# Side-chain edits to a nanobody against a peptidase M15B domain

The target was a peptidase M15B domain-containing protein from Bacillota.

Target sequence: MTKIIVDNVYENTLETYYRSEDDTMPYVYGNTMRVKEFRGSSRSSVLWTTNAAMEAWNATRRTYGSPIPFRYAFKRIWEGGHGRQSQHYAGVSFDVGQSLSQSQRNRIWNVANDLGVWSYVEPQYMTPTWDGVSLKKYSST

Starting nanobody, numbered sequentially along the chain: DVQLVESGGGLVQPGGSLRLSCAASESKALKGTIAWYRQGPGEQRELVAVIEILDYTEYADSVKGRFTISRDNAKNMVYLLMSNLRPEDTAVYYCNRGDREPWGQGTQVTVSS

This is the structural model for those sequences.
Amino acid sequence: MTKIIVDNVYENTLETYYRSEDDTMPYVYGNTMRVKEFRGSSRSSVLWTTNAAMEAWNATRRTYGSPIPFRYAFKRIWEGGHGRQSQHYAGVSFDVGQSLSQSQRNRIWNVANDLGVWSYVEPQYMTPTWDGVSLKKYSST
Amino acid sequence: DVQLVESGGGLVQPGGSLRLSCAASESKALKGTIAWYRQGPGEQRELVAVIEILDYTEYADSVKGRFTISRDNAKNMVYLLMSNLRPEDTAVYYCNRGDREPWGQGTQVTVSS
Repeated sequence: MTKIIVDNVYENTLETYYRSEDDTMPYVYGNTMRVKEFRGSSRSSVLWTTNAAMEAWNATRRTYGSPIPFRYAFKRIWEGGHGRQSQHYAGVSFDVGQSLSQSQRNRIWNVANDLGVWSYVEPQYMTPTWDGVSLKKYSST
Repeated sequence: DVQLVESGGGLVQPGGSLRLSCAASESKALKGTIAWYRQGPGEQRELVAVIEILDYTEYADSVKGRFTISRDNAKNMVYLLMSNLRPEDTAVYYCNRGDREPWGQGTQVTVSS
């Protein structure tokens, strides 16, 4: 069993789940994000996410309509690269799509950006040769 | 603590309809994903329907085409409209934000001739 902690941003509580690597992640409905897929290349014994991020993911994945390879998620106390005392919110960052073509990553980007469910989507124009898509969902929004 | 309260159950004949309601003590509680579960006598609790952000929905195969989950943000309510009810739909129905404690008291649906 893998321990999964979900920060419930609406109730401001931490939820604990124990699931096998072949089970679906919490808050994932109608798609095939298994625990092992969310883990990606992570070696952590504890996986962390937020319900807001999983909901944003569900919307993105459903609209995109095809599997999106997941590399890993970052949990941070403070987002945006600032120190612990920053005004930035805690949240998660998903790094996805590395094994896909650039055209597929561009479409993922467009879907994620157009849905308006993410706090930050790494700007497409910043590099013409991205190897992935970074999606961030802050806990306090 | 945020509380979810189920209502709208009752006794109904096969083929009948009921609308269940899920109310929250705080408006934020119904912003995200809300799901309906049911537990029949001697059975495990099972997922019935889910409504996600942007009002995407999913249903258990056993209820597809008969049940409709919806959200009314103005009233802070989530509903489960059950149509063409069958005896096997007899259960206590619960709404929840996830598959986690605490569960409400639920609302009993009994489909019997």

All complexes described here were modeled, so the structures and binding outcomes are predictions, not measurements.

## 1. D99N

With D99N in CDR3, predicted binding was reduced, and the starting design remained the template, the best design so far. Binder D99 had only grazed target Y17, and the variant could not be placed reliably. Asparagine keeps the shape but drops the charge, which may have mattered near target R19.

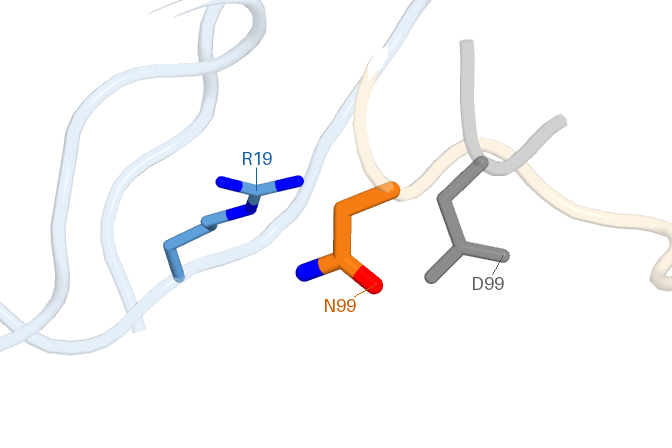
D99N near target R19, with the old side chain in gray, the new one in orange and target residues in blue. Dashes in these pictures mark polar contacts in a single prediction; the text follows the consensus of the predictions, so the two can differ.

## 2. V50I

Computed binding went down with V50I in CDR2. The template's valine packed against target Y29, whereas the isoleucine variant had no dependable pose. There may have been little room for an extra carbon beside the ring.

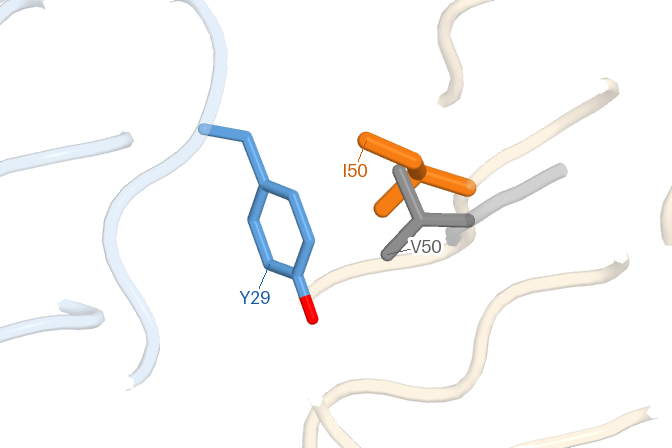
V50I beside target Y29.

## 3. Y56T

The CDR2 edit Y56T was computed to be unfavorable. Binder Y56 had rested on target A59 and R62 and hydrogen-bonded to T63. The variant's placement was uncertain, but threonine was probably too short to cover this helical surface.

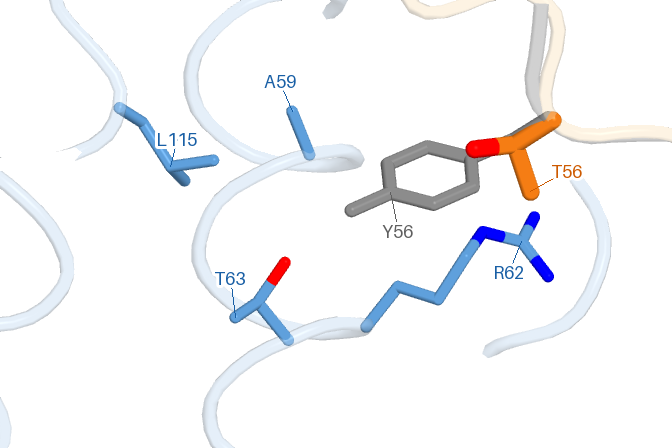
Y56T laid onto the earlier design's pose, with target A59, R62, T63 and L115.

## 4. Y56F

Y56F was predicted to stabilize the complex, and this variant became the template. Phenylalanine kept the packing on target A59 and R62 while giving up the hydrogen bond to T63. Together with the threonine result, this suggested that the ring was the useful part and the hydroxyl was dispensable.

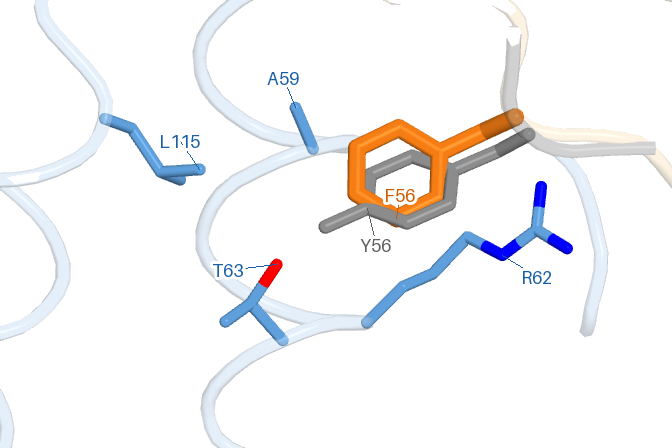
Y56F with target A59, R62, T63 and L115.

## 5. I53T

Predicted binding fell sharply with I53T in CDR2. The isoleucine had packed against target E55, A59 and V117, and no reliable pose emerged for the variant. A smaller, polar side chain likely left this partly hydrophobic patch poorly filled.

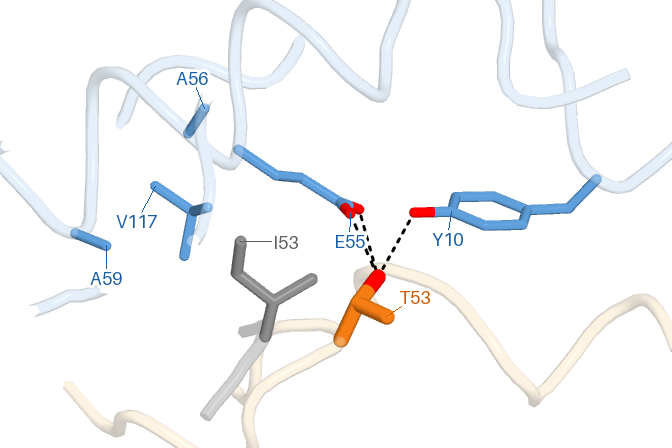
I53T among target Y10, E55, A56, A59 and V117.

## 6. V50L

V50L was computed to be strongly unfavorable. Where binder V50 had sat against target Y29, the leucine variant gave no trustworthy arrangement to inspect. Like isoleucine, leucine adds a carbon, and it also moves the branch outward, again suggesting a tight fit.

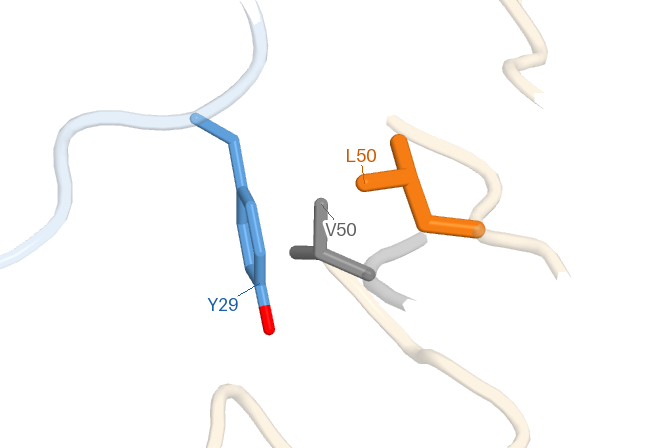
V50L next to target Y29.

## 7. T33Y

The CDR1 edit T33Y was predicted to destabilize the complex severely. Binder T33 had packed on target Y27 and Y29 and hydrogen-bonded to E55 through both backbone and side chain. The variant was not placed with confidence; a bulky ring probably could not fit where the small hydroxyl side chain had reached E55.

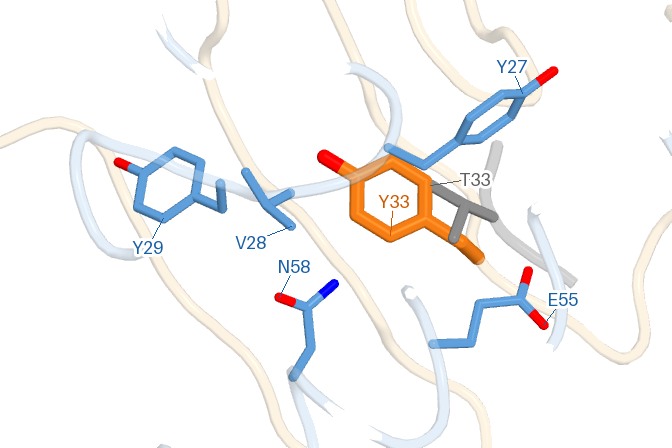
T33Y with target Y27, V28, Y29, E55 and N58.

## 8. V50T

With V50T, computed binding dropped steeply. The variant had no convincing pose, although threonine is nearly the shape of valine. Its hydroxyl presumably made a poorer partner for target Y29 than a methyl group did. The three edits at this position pointed to a need for both small size and nonpolar character.

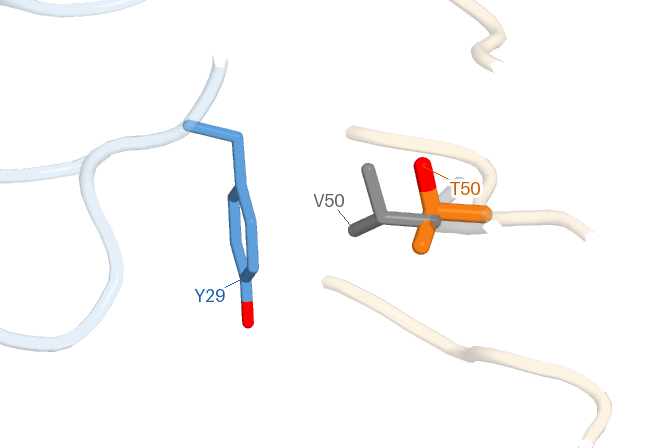
V50T and target Y29.

## 9. E58Y

Predicted binding was improved by E58Y in CDR2, which joined Y56F in the template. Binder E58 had formed a salt bridge with target R62; the tyrosine instead packed against target Y29 and G30. Elsewhere, binder K28 gained contact with target E11. Aromatic packing on the Y29 loop apparently outweighed an ion pair, which can contribute little when exposed to water.

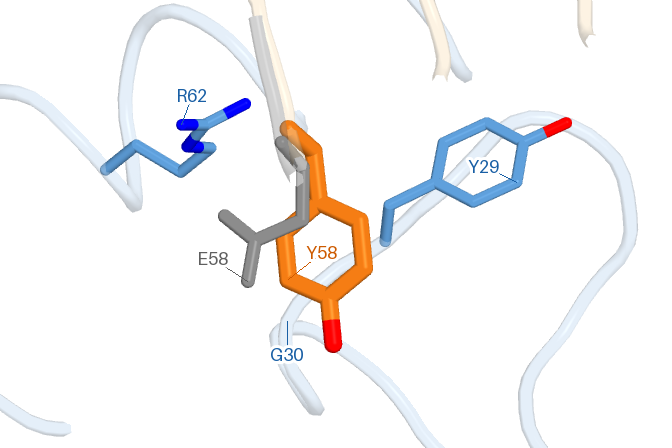
E58Y with target Y29, G30 and R62.

## 10. T57R

T57R in CDR2 lowered computed binding. The backbone of binder T57 had hydrogen-bonded to target R62, while the arginine made no lasting contact with the target. The new side chain may have disturbed the local backbone shape without adding anything in return.

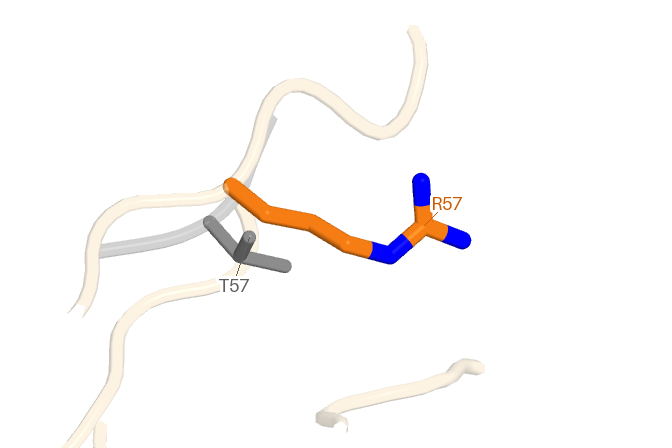
T57R, with no target residue close enough to be drawn.

## 11. D99R

D99R was predicted to destabilize the complex greatly. Binder D99 had lightly touched target Y17 and R19. The arginine formed a salt bridge with target D23, but also packed against R19, bringing two positive charges together. Other contacts shifted: binder T33 traded target Y27 for packing on E55, K28 moved from E11 to Y10, Y58 lost Y29, and V2 gained E11. With the asparagine result, this suggested that a negative charge suited the site by R19.

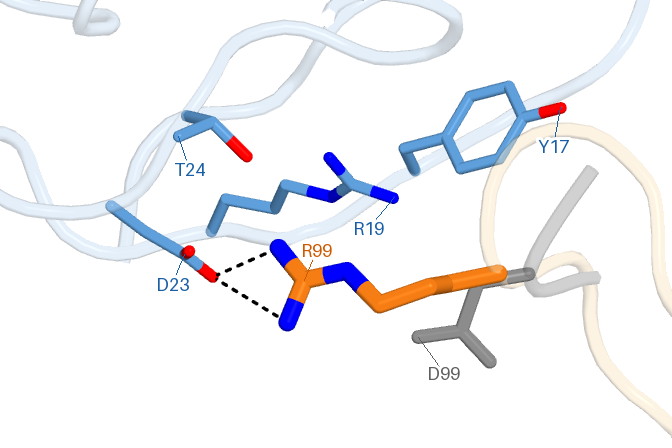
D99R among target Y17, R19, D23 and T24.

## 12. R97L

Predicted binding was reduced with R97L in CDR3. Binder R97 had packed on target E11, formed a salt bridge with it and made a backbone hydrogen bond to Y27. Leucine kept only the packing, and binder V2 replaced K28 against E11. A nonpolar side chain was plausibly a poorer neighbor for this carboxylate.

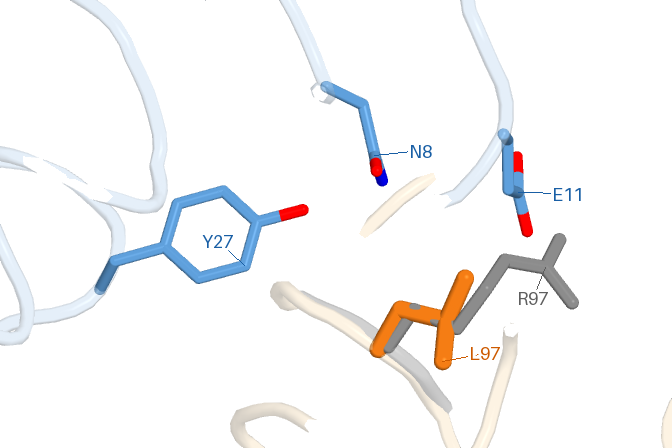
R97L with target N8, E11 and Y27.

## 13. I53L

I53L was computed to be unfavorable. Leucine packed on target E55 and V117 just as isoleucine had, while binder V2 gained target E11 and K28 gained Y10. These contacts did not explain the loss. Since threonine had also scored below isoleucine in predicted binding, both shape and hydrophobicity may have mattered.

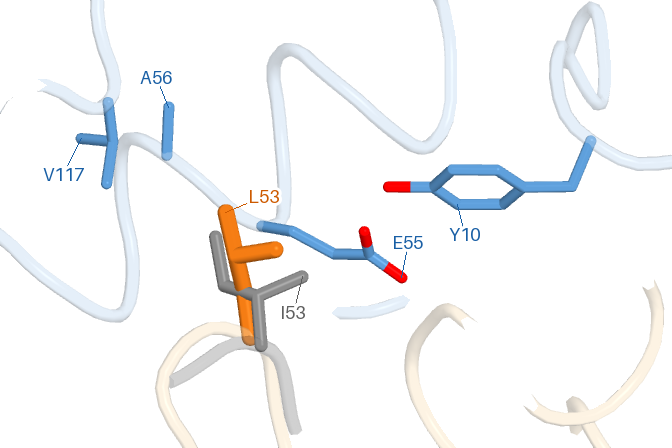
I53L among target Y10, E55, A56 and V117.

## 14. T57L

Computed binding went far down with T57L. The binder's backbone hydrogen bond to target R62 survived, so the contacts offered no explanation. Both leucine and arginine lack threonine's beta branch and hydroxyl, which may have helped hold this stretch of CDR2 in shape.

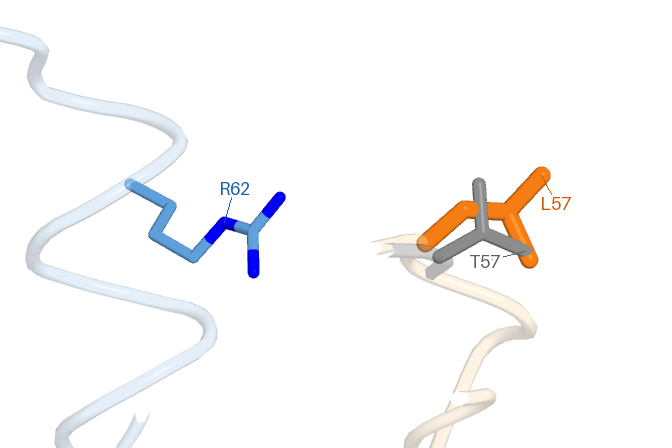
T57L near target R62.

## 15. G32N

The CDR1 edit G32N was computed to be highly unfavorable. Binder G32 had barely brushed target Y10 and E55. Asparagine packed on Y10, but nearby binder residues lost contacts: K28 with target E11, K31 with Y10 and T33 with Y27. Adding a side chain probably displaced a loop that relied on glycine's small size or flexibility.

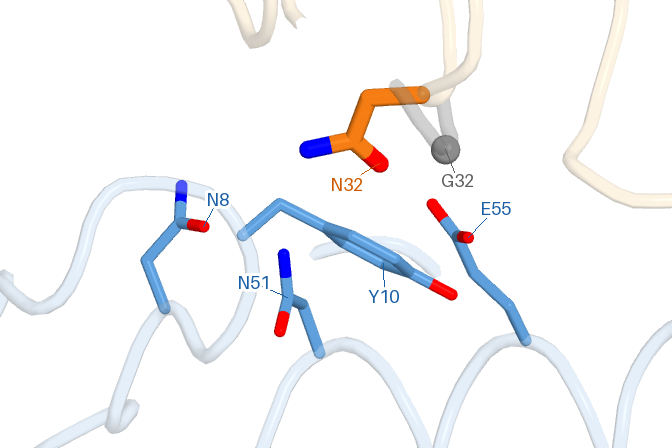
G32N with target N8, Y10, N51 and E55.

## 16. R97K

With R97K, predicted binding was essentially unchanged, and the template kept its arginine. Lysine packed on target E11 but, like leucine, lacked the salt bridge and the backbone hydrogen bond to Y27; binder K28 again lost E11. The contrast with leucine suggested that positive charge near E11 mattered more than those particular bonds.

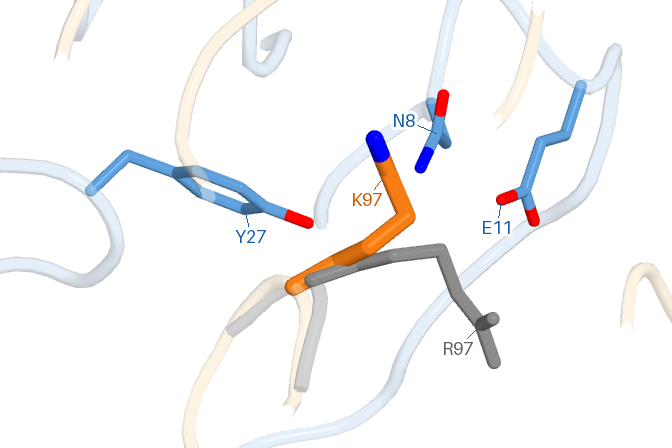
R97K with target N8, E11 and Y27.

## 17. R100A

Computed binding went up with R100A in CDR3, and the edit was carried forward. Binder R100 had packed on target E15 and Y17 and formed a salt bridge with E15; alanine kept only the Y17 contact. Binder R97 shifted its packing from target E11 to Y27. The salt bridge may not have repaid the cost of ordering a long side chain, or its removal may have let CDR3 settle better.

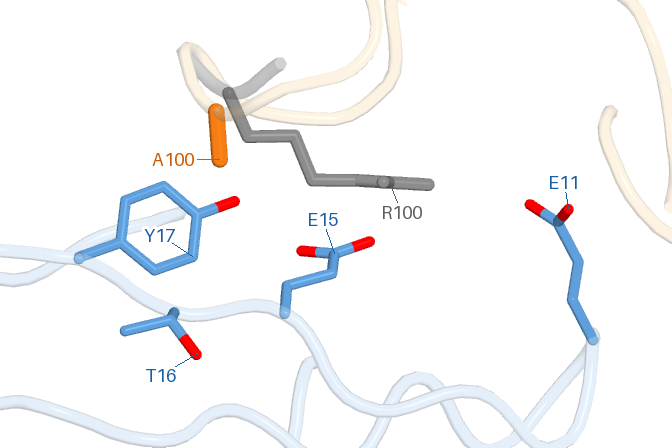
R100A with target E11, E15, T16 and Y17.

## The resulting design

The best design combined Y56F, E58Y and R100A. Its interface was modeled with confidence, and its predicted binding was greatly improved over the start.

Final sequence: DVQLVESGGGLVQPGGSLRLSCAASESKALKGTIAWYRQGPGEQRELVAVIEILDFTYYADSVKGRFTISRDNAKNMVYLLMSNLRPEDTAVYYCNRGDAEPWGQGTQVTVSS

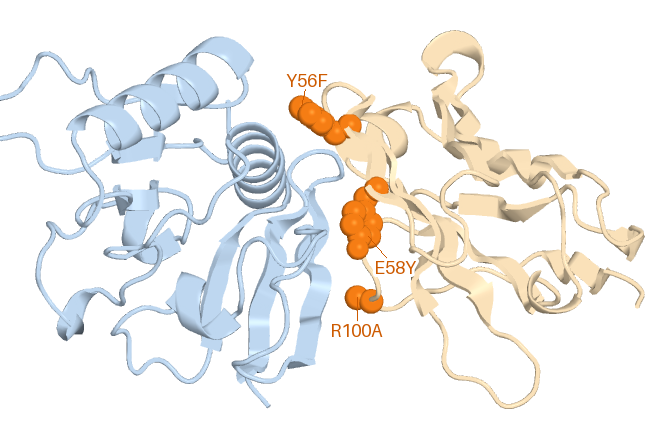
The whole final complex, with the target in pale blue, the binder in pale orange and the side chains that differ from the start as orange spheres.

## What the predictions favor

Around target Y27, Y29 and G30, the predictions favored close packing from binder T33, V50 and an aromatic Y58, with L47 and E52 also touching Y29. Valine was preferred at binder position 50 over larger or polar replacements. T33 also hydrogen-bonded to target E55, and added bulk there or at binder G32 was strongly disfavored.

On the surface formed by target E55, A59 and V117, the models preferred isoleucine at binder position 53 and a plain aromatic ring at 56. Binder L54 packed on V117, and E52 bonded to target N58 and R62, though neither was varied. Threonine was favored at binder position 57 even though only its backbone bonded to the target.

In CDR3, the predictions favored a positive residue at 97 near target E11, aspartate at 99, which paired with target R19 in the final model, and a small residue at 100 against target Y17. They argued against placing a positive charge beside R19, and against keeping polar contacts for their own sake: each retained edit gave up a hydrogen bond or salt bridge while keeping or adding packing.